The target is a bacterial GIY-YIG nuclease family protein.

Target sequence: MSKSGNEGSDSETRCWSVYVLLCRGGSYYTGIAKDVAARFEKHRQGKGAAYTRINPPEKLLYQENGLTRPEALVREAQIKSMPRRKKEELVREK

Starting minibinder sequence: DESKEFQEALAAVQKRIEEKLAKTRNPENIKLLKRAIDWLKELRKDKEFRSDYELMAAVIVRLRAFLKVLDEEEEEKEEQQ

Here is the predicted structure of the unmutated complex.
């Protein structure tokens, strides 16, 4: 068990983001992270995910901050449920 | 067929979320679980989503991760008692 109840303070609780990357070949990649810039850089280095190793990220298109971890996971699922045209609408709205 | 399997897996995930809602006392998580249930009910009726097995699989995986995180939060509370 690596969990700690004391680390669930308000500031720690709302430190998650959901984000969308544009990858080489035009595909979109959705993920969550506490530090999107650092996570994006890991993806660029081929260390982020199997998908982004094969389809390197080119641009960060979308980010939502201030989420709890459960909120970020649900939001990630919601975005992953969207076909391409709906994701395009989402990233255009900023 | 594969459509039936994915729809059954989504139904099972929704049922697990409903069961978690009944046990959850955190007000923010209660609100989130209610919104997730409403969203899933509508998503499962969406014809475009139901015909895209890749999207369905991705959603199932993510929602299972979500449930695991809530289970971990519950376990942390028990450890503090």
């Amino acid at each position: 068990m690596s969990k700690s109840g004391n680390e669930g303070s308000d500031s720690e609780t709302r430190c998650w983001s959901v984000y969308v990357l544009l990858c080489r070949g035009g595909s979109y990649y959705t993920g969550i992270a506490k530090d999107v810039a650092a996570r994006f850089e890991k993806h660029r280095q081929g260390k982020g995910a199997a998908y982004t190793r094969i389809n390197p990220p080119e641009k960060l298109l979308y980010q939502e901050n201030g989420l709890t971890r459960p909120e970020a996971l649900v939001r990630e699922a919601q975005i992953k449920s969207m076909p391409r045209r709906k994701k395009e609408e989402l990233v255009r709205e900023k | 067929d594969e459509s039936k399997e994915f729809q059954e897996a989504l139904a099972a995930v929704q049922k697990r979320i409903e069961e978690k809602l009944a046990k959850t006392r955190n007000p923010e998580n209660i609100k989130l679980l209610k919104r997730a249930i409403d969203w899933l009910k509508e998503l499962r009726k969406d014809k475009e989503f139901r015909s895209d097995y890749e999207l369905m699989a991705a959603v199932i995986v993510r929602l299972r991760a979500f449930l695991k995180v809530l289970d971990e939060e519950e376990e942390e509370k028990e450890e503090q008692q």

Everything said here about binding, structures and outcomes alike, comes from computed predictions rather than measurements.

Q: How does the binder mutant W39->M/A65->Y/E72->Q compare with the starting design?

A: It is strongly disfavored by the calculation. In the starting design, binder W39 rests against target A77 and Q78, while A65 and E72 only graze target L73 and R69, respectively. The mutant cannot be placed reliably on the target. Losing tryptophan's broad ring may matter, but the swaps are not tested separately.

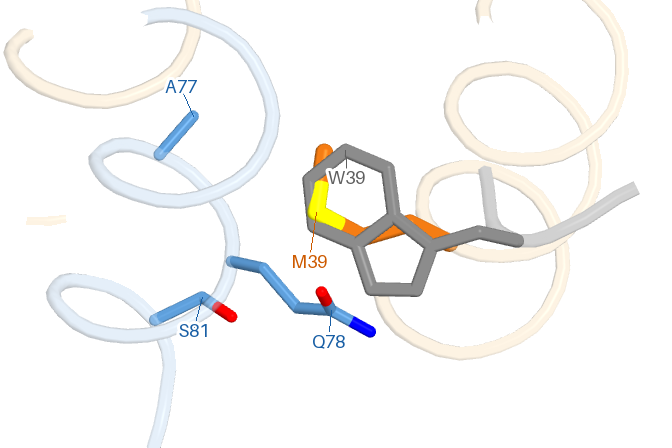
Binder W39->M is shown near target A77, Q78 and S81, with the old side chain gray, the new one orange and target residues blue. Dashes in these pictures mark polar contacts in a single prediction; the discussion ignores those that don't recur across predictions.

Q: What happens with W39->R/L55->H/A58->Q?

A: The calculation strongly disfavors this mutant too, and finds no dependable pose. Besides replacing W39, it alters two residues of binder helix 4: L55, which lies against target P83, and A58, against target K80. All three sites trade largely nonpolar side chains for polar or charged ones, which may be costly to bury.

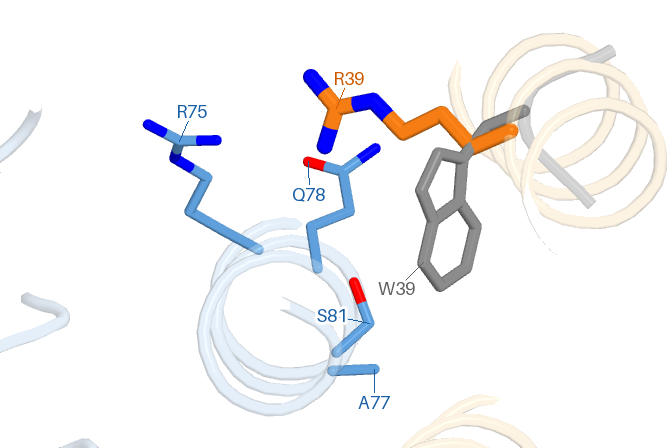
Binder W39->R is laid onto the earlier design's pose, near target A77, Q78 and S81.

Q: How does L55->D/A58->S/V69->I fare?

A: The calculation rates it about level with the starting design, which remains the current lead. The pose shifts. Binder D55 loses leucine's contact with target P83, S58 still meets target K80, and I69 keeps target R69 and P70 but leaves L73. Binder V59 gains contact with K80. Leucine at 55 therefore seems dispensable, although gains and losses could be cancelling.

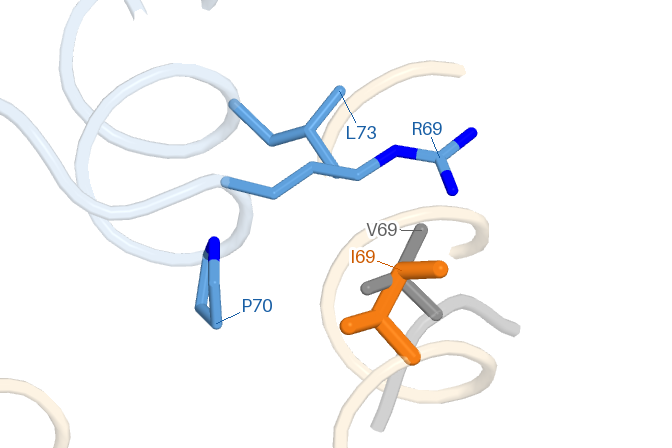
Binder V69->I is shown with target R69, P70 and L73.

Q: What does A58->I/L63->F/Q80->M do?

A: It is heavily disfavored, and its placement is uncertain. In the current lead, binder A58 and L63 sit against target K80 and A77, respectively, while binder Q80 has no lasting contact. Larger side chains at 58 and 63 could crowd the helix away from the target, though no new contacts are available to confirm this.

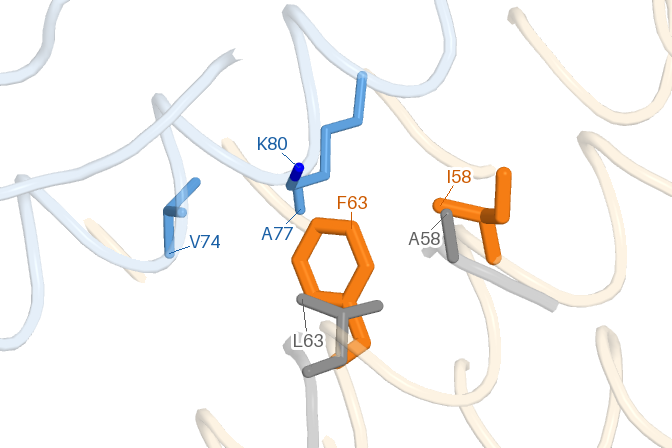
Binder L63->F and A58->I are shown near target V74, A77 and K80.

Q: What is the outcome for E28->A/R62->S/A65->R?

A: This mutant is favored by the calculation and becomes the current lead, so all three swaps carry forward. Binder E28, in helix 2, formed a salt bridge with target R14 but also lay near the like-charged E71; alanine gives up both interactions. Binder R62 stretched along target E76, A77 and K80, forming a salt bridge with E76. The smaller S62 hydrogen-bonds to E76 and still touches A77. Meanwhile, binder R65 lies against target L73, which alanine only brushed, and takes over the salt bridge. The positive charge has moved about one helical turn, possibly to a better fit, but no swap can be credited alone.

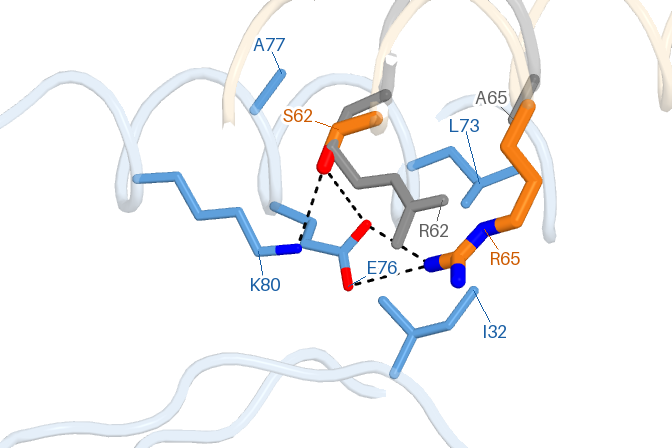
Binder R62->S and A65->R are shown with target L73, E76, A77 and K80.

Q: How does L32->V/L55->F/A58->M compare with the current lead?

A: It is disfavored by a wide margin. Binder V32, in helix 2, keeps leucine's partners, target P70, E71 and V74. F55 presses on target M82 and P83, which L55 only skimmed, while M58 has a fainter contact with target K80 than alanine had. The contacts do not readily explain so large a drop, though bulk at 55 and 58 may hinder a close approach.

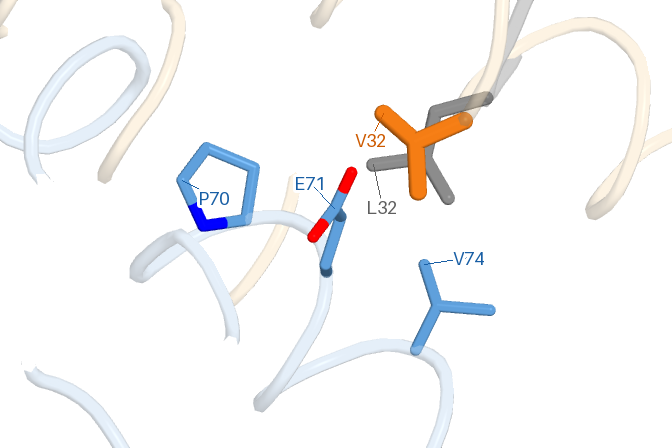
Binder L32->V is shown with target P70, E71 and V74.

Q: What follows from L43->I/F66->K/L70->M?

A: The calculation strongly disfavors the mutant and cannot settle on a pose. In the current lead, binder L43 touches target S81, binder L70 touches target P70, and binder F66 covers target P70, L73 and V74. Putting a charged lysine on that hydrophobic patch is a plausible cause, though the milder swaps may contribute.

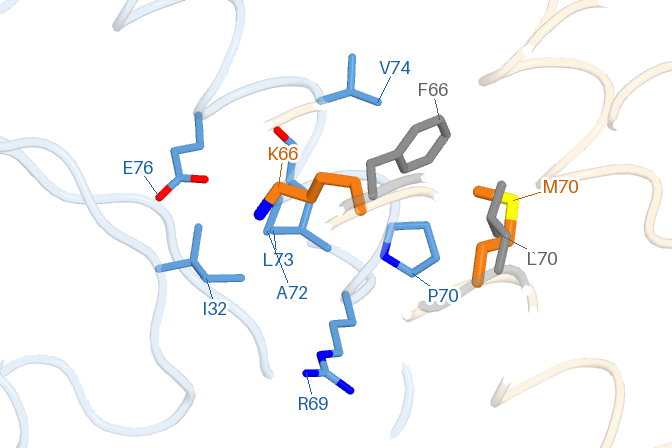
Binder F66->K and L70->M are laid onto the earlier design's pose, near target P70, L73 and V74.

Q: Where does L32->I/L43->V/S62->L stand?

A: It is disfavored relative to the current lead. Binder I32 retains target P70, E71 and V74, but the shorter V43 hardly reaches target S81. L62 lies along target E76, A77 and K80 without serine's hydrogen bond. Binder R65 also loses its salt bridge to E76, and A58 loses K80. Added nonpolar contact apparently does not make up for these losses.

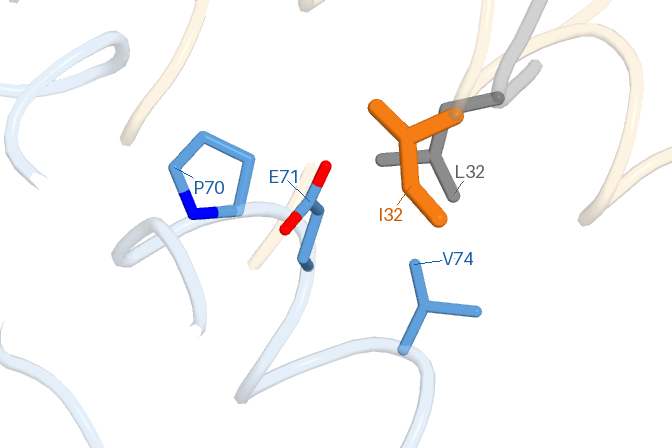
Binder L32->I is shown with target P70, E71 and V74.

Q: How does the calculation treat L32->F/L43->S/E48->F?

A: The mutant is sharply disfavored, with no trustworthy placement. Binder E48, in helix 3, lay against target P83 and formed a salt bridge with target R85, which phenylalanine cannot do. Serine at 43 offers less surface to target S81, and a ring at 32 may crowd target P70, E71 and V74. Any of these could be responsible.

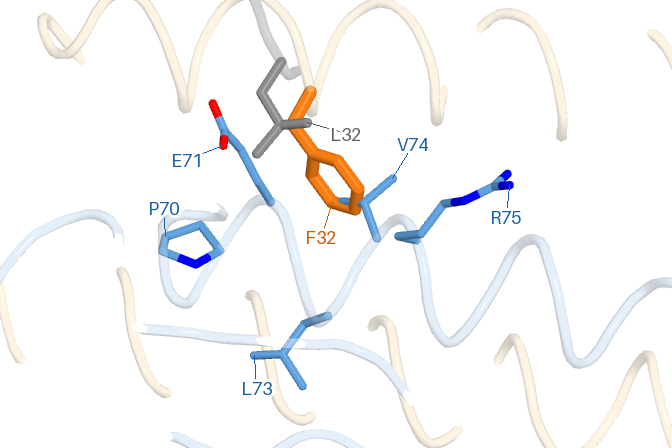
Binder L32->F is laid onto the earlier design's pose, near target P70, E71 and V74.

Q: What about V59->W/R65->K/F66->I?

A: Again the calculation strongly disfavors the mutant and leaves its pose unresolved. Binder V59 sat against target S81, where tryptophan may not fit. Lysine keeps the charge with which binder R65 paired with target E76. Isoleucine is hydrophobic but lacks the flat ring that F66 spread over target P70, L73 and V74, so shape may matter there as well as polarity.

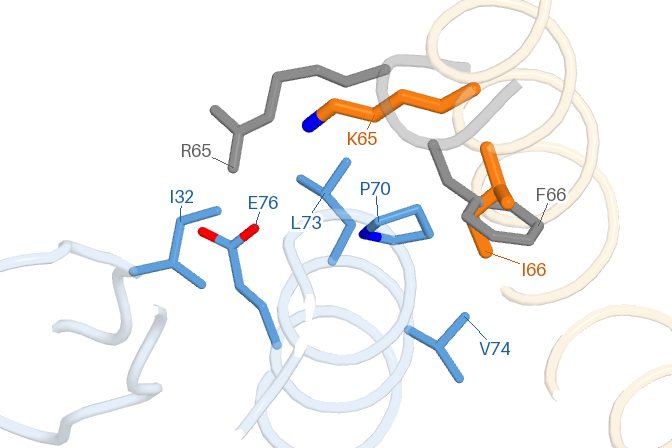
Binder F66->I and R65->K are shown near target P70, L73, V74 and E76.

Q: What comes of N29->D/L63->N/L70->I?

A: It is strongly disfavored, and no reliable complex emerges. Binder N29 only grazed target P70, while binder L70 rested on it and L63 met target A77. That alanine's methyl group offers asparagine no hydrogen bond, so the swap at 63 is a reasonable but unproven suspect.

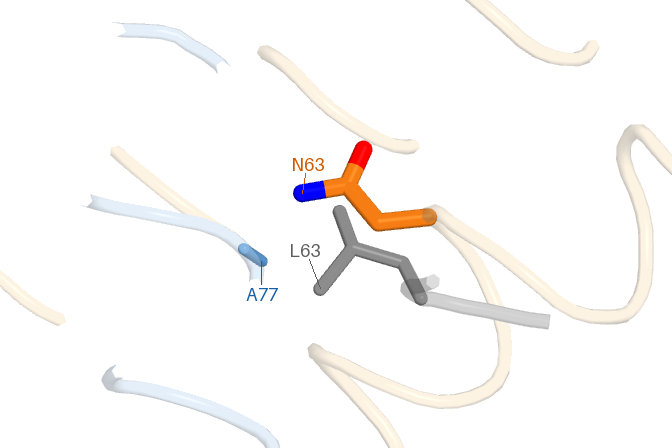
Binder L63->N is shown near target A77.

Q: How does L43->F/F66->Y/V69->G perform?

A: The calculation disfavors it heavily and cannot place it with confidence. Glycine removes the binder side chain that met target R69 and L73, and may loosen helix 4. Tyrosine adds a hydroxyl by the hydrophobic patch of target P70, L73 and V74, and phenylalanine adds bulk by target S81. Their effects cannot be separated.

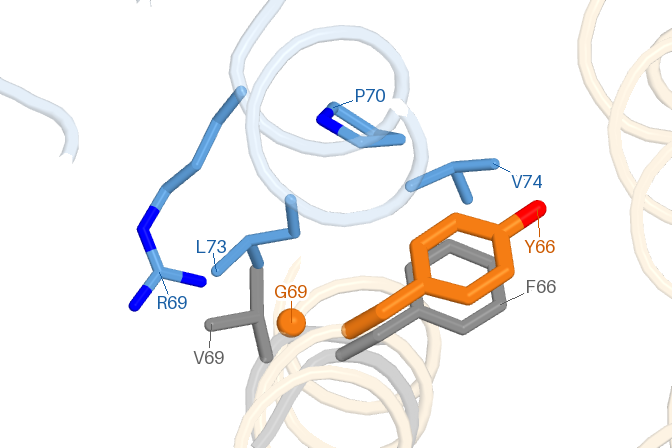
Binder F66->Y and V69->G are shown near target R69, P70, L73 and V74.

Q: What is the result of L55->G/A58->G/E73->Q?

A: The calculation favors this mutant, which becomes the current lead with all three swaps retained. Binder L55 had only glancing contacts around target K80 to K87, and A58 rested on K80; both glycines merely brush K80. Binder V59 now meets target A77 and K80 as well as S81, suggesting that trimming its neighbors lets the helix settle closer. Binder Q73 hydrogen-bonds to target S11, whereas glutamate only skimmed target P70. The gain comes despite binder R65 losing its salt bridge to target E76, and no swap is isolated as the cause.

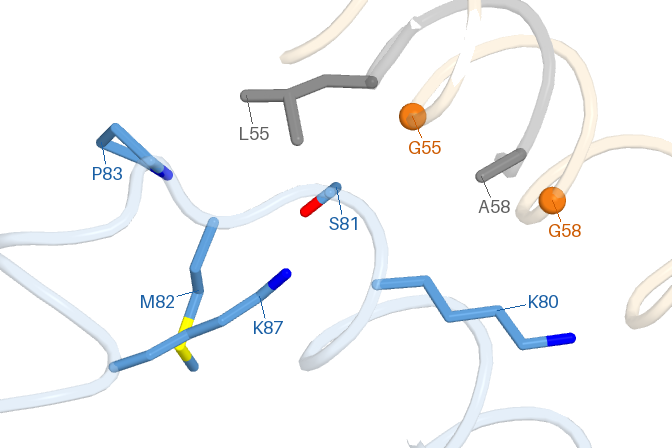
Binder L55->G and A58->G are shown with target K80, S81, M82 and P83.

Q: How does E48->K/S62->G/Q73->L measure up?

A: This mutant is disfavored. Binder K48 puts a positive charge near target R85, where glutamate formed a salt bridge. G62 loses serine's hydrogen bonds to target E76 and K80, and binder V59 loses A77 and K80. L73 in the binder exchanges the hydrogen bond to target S11 for packing against S11, E12 and P70. Neither that nor a new salt bridge between binder K77 and target E12 appears to compensate.

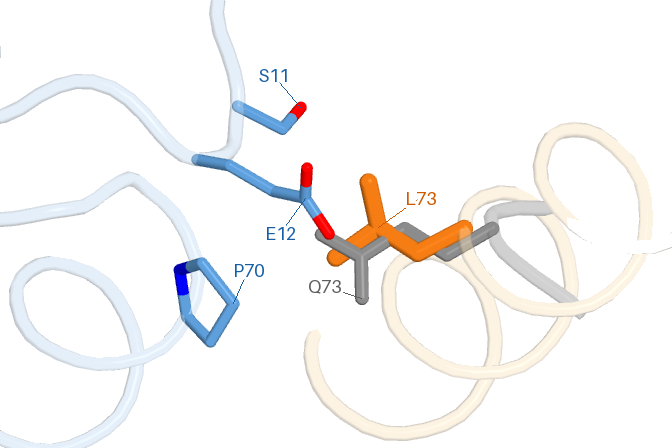
Binder Q73->L is shown with target S11, E12 and P70.

Q: What effect does F49->Q/E54->A/L63->F have?

A: It is strongly disfavored by the calculation. Binder F49, in helix 3, lay against target S81, whereas glutamine only grazes P83. A54 loses a faint contact with target Y51, and F63 still meets target A77. Binder W39 gains a hydrogen bond to S81 but leaves A77, while binder L32 loses target V74 and E48 loses P83. These scattered losses suggest disturbed packing across the interface.

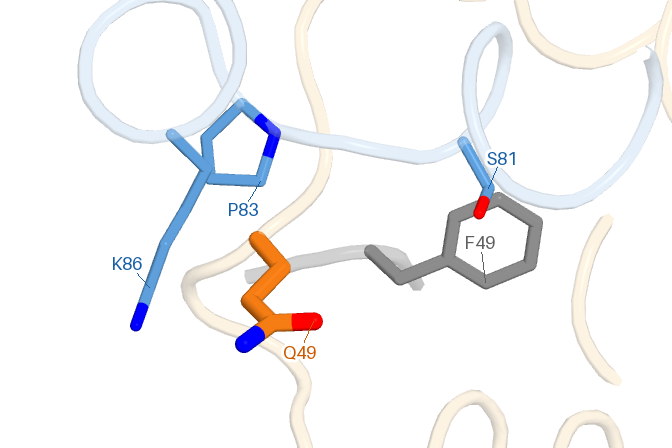
Binder F49->Q is shown with target S81, P83 and K86.

Q: How does E48->A/G58->Y/S62->K fare?

A: The calculation disfavors it, and the current lead stands. Binder A48 loses target P83 and the salt bridge to R85. Y58 leans on target K80, which glycine only brushed, and K62 replaces serine's hydrogen bonds with a salt bridge to target E76. Binder K77 pairs with target E12, and Q73 rests against target S11. However, binder V59 loses target K80 and S81, and L63 loses A77, so the longer side chains may be propping the helix away.

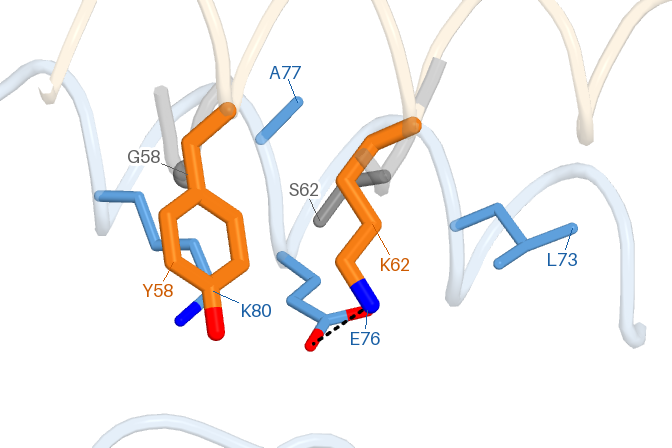
Binder S62->K and G58->Y are shown with target E76, A77 and K80.

The best design overall carries E28->A/L55->G/A58->G/R62->S/A65->R/E73->Q. It is favored over the starting design, and its interface is predicted with confidence.

Final sequence: DESKEFQEALAAVQKRIEEKLAKTRNPANIKLLKRAIDWLKELRKDKEFRSDYEGMAGVIVSLRRFLKVLDEQEEEKEEQQ

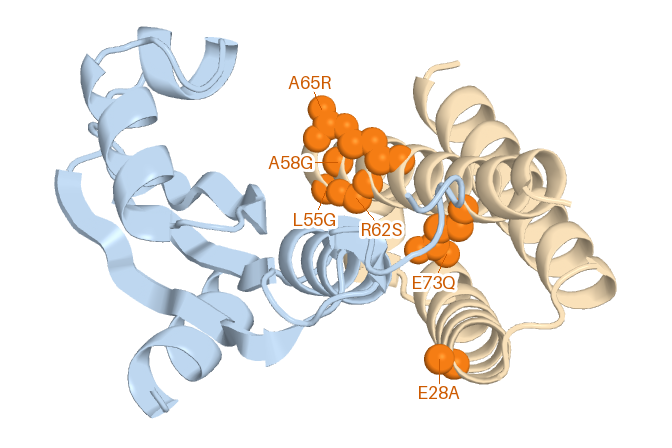
The whole final complex is shown with the target pale blue, the binder pale orange and the side chains that differ from the start as orange spheres.

Q: What does this target want from a binder?

A: The predictions favor a largely hydrophobic face along the target helix running from R69 to S81. Binder L32, F66, V69 and L70 surround target P70, with F66 also covering L73 and V74. Binder W39, V59 and L63 gather around target A77, while L43 and F49 join V59 at S81.

Around that core, the predictions favor small residues at binder 55 and 58, and a short hydrogen-bonding serine at 62, facing target E76 and K80. They also favor an acidic residue at binder 48 for target R85. The best design has arginine at 65 against target L73, glutamine at 73 bonded to target S11, and no acid at 28 beside target E71.

The predictions argue against bulk at binder 55, 58 and 59, a long or absent side chain at 62, and positive charge at 48. Every mutant replacing binder L32, W39, L43, F49, L63, F66 or L70 is disfavored, even with chemically similar residues. Because the swaps always come in groups, these preferences are inferred from patterns and are not established for any single position.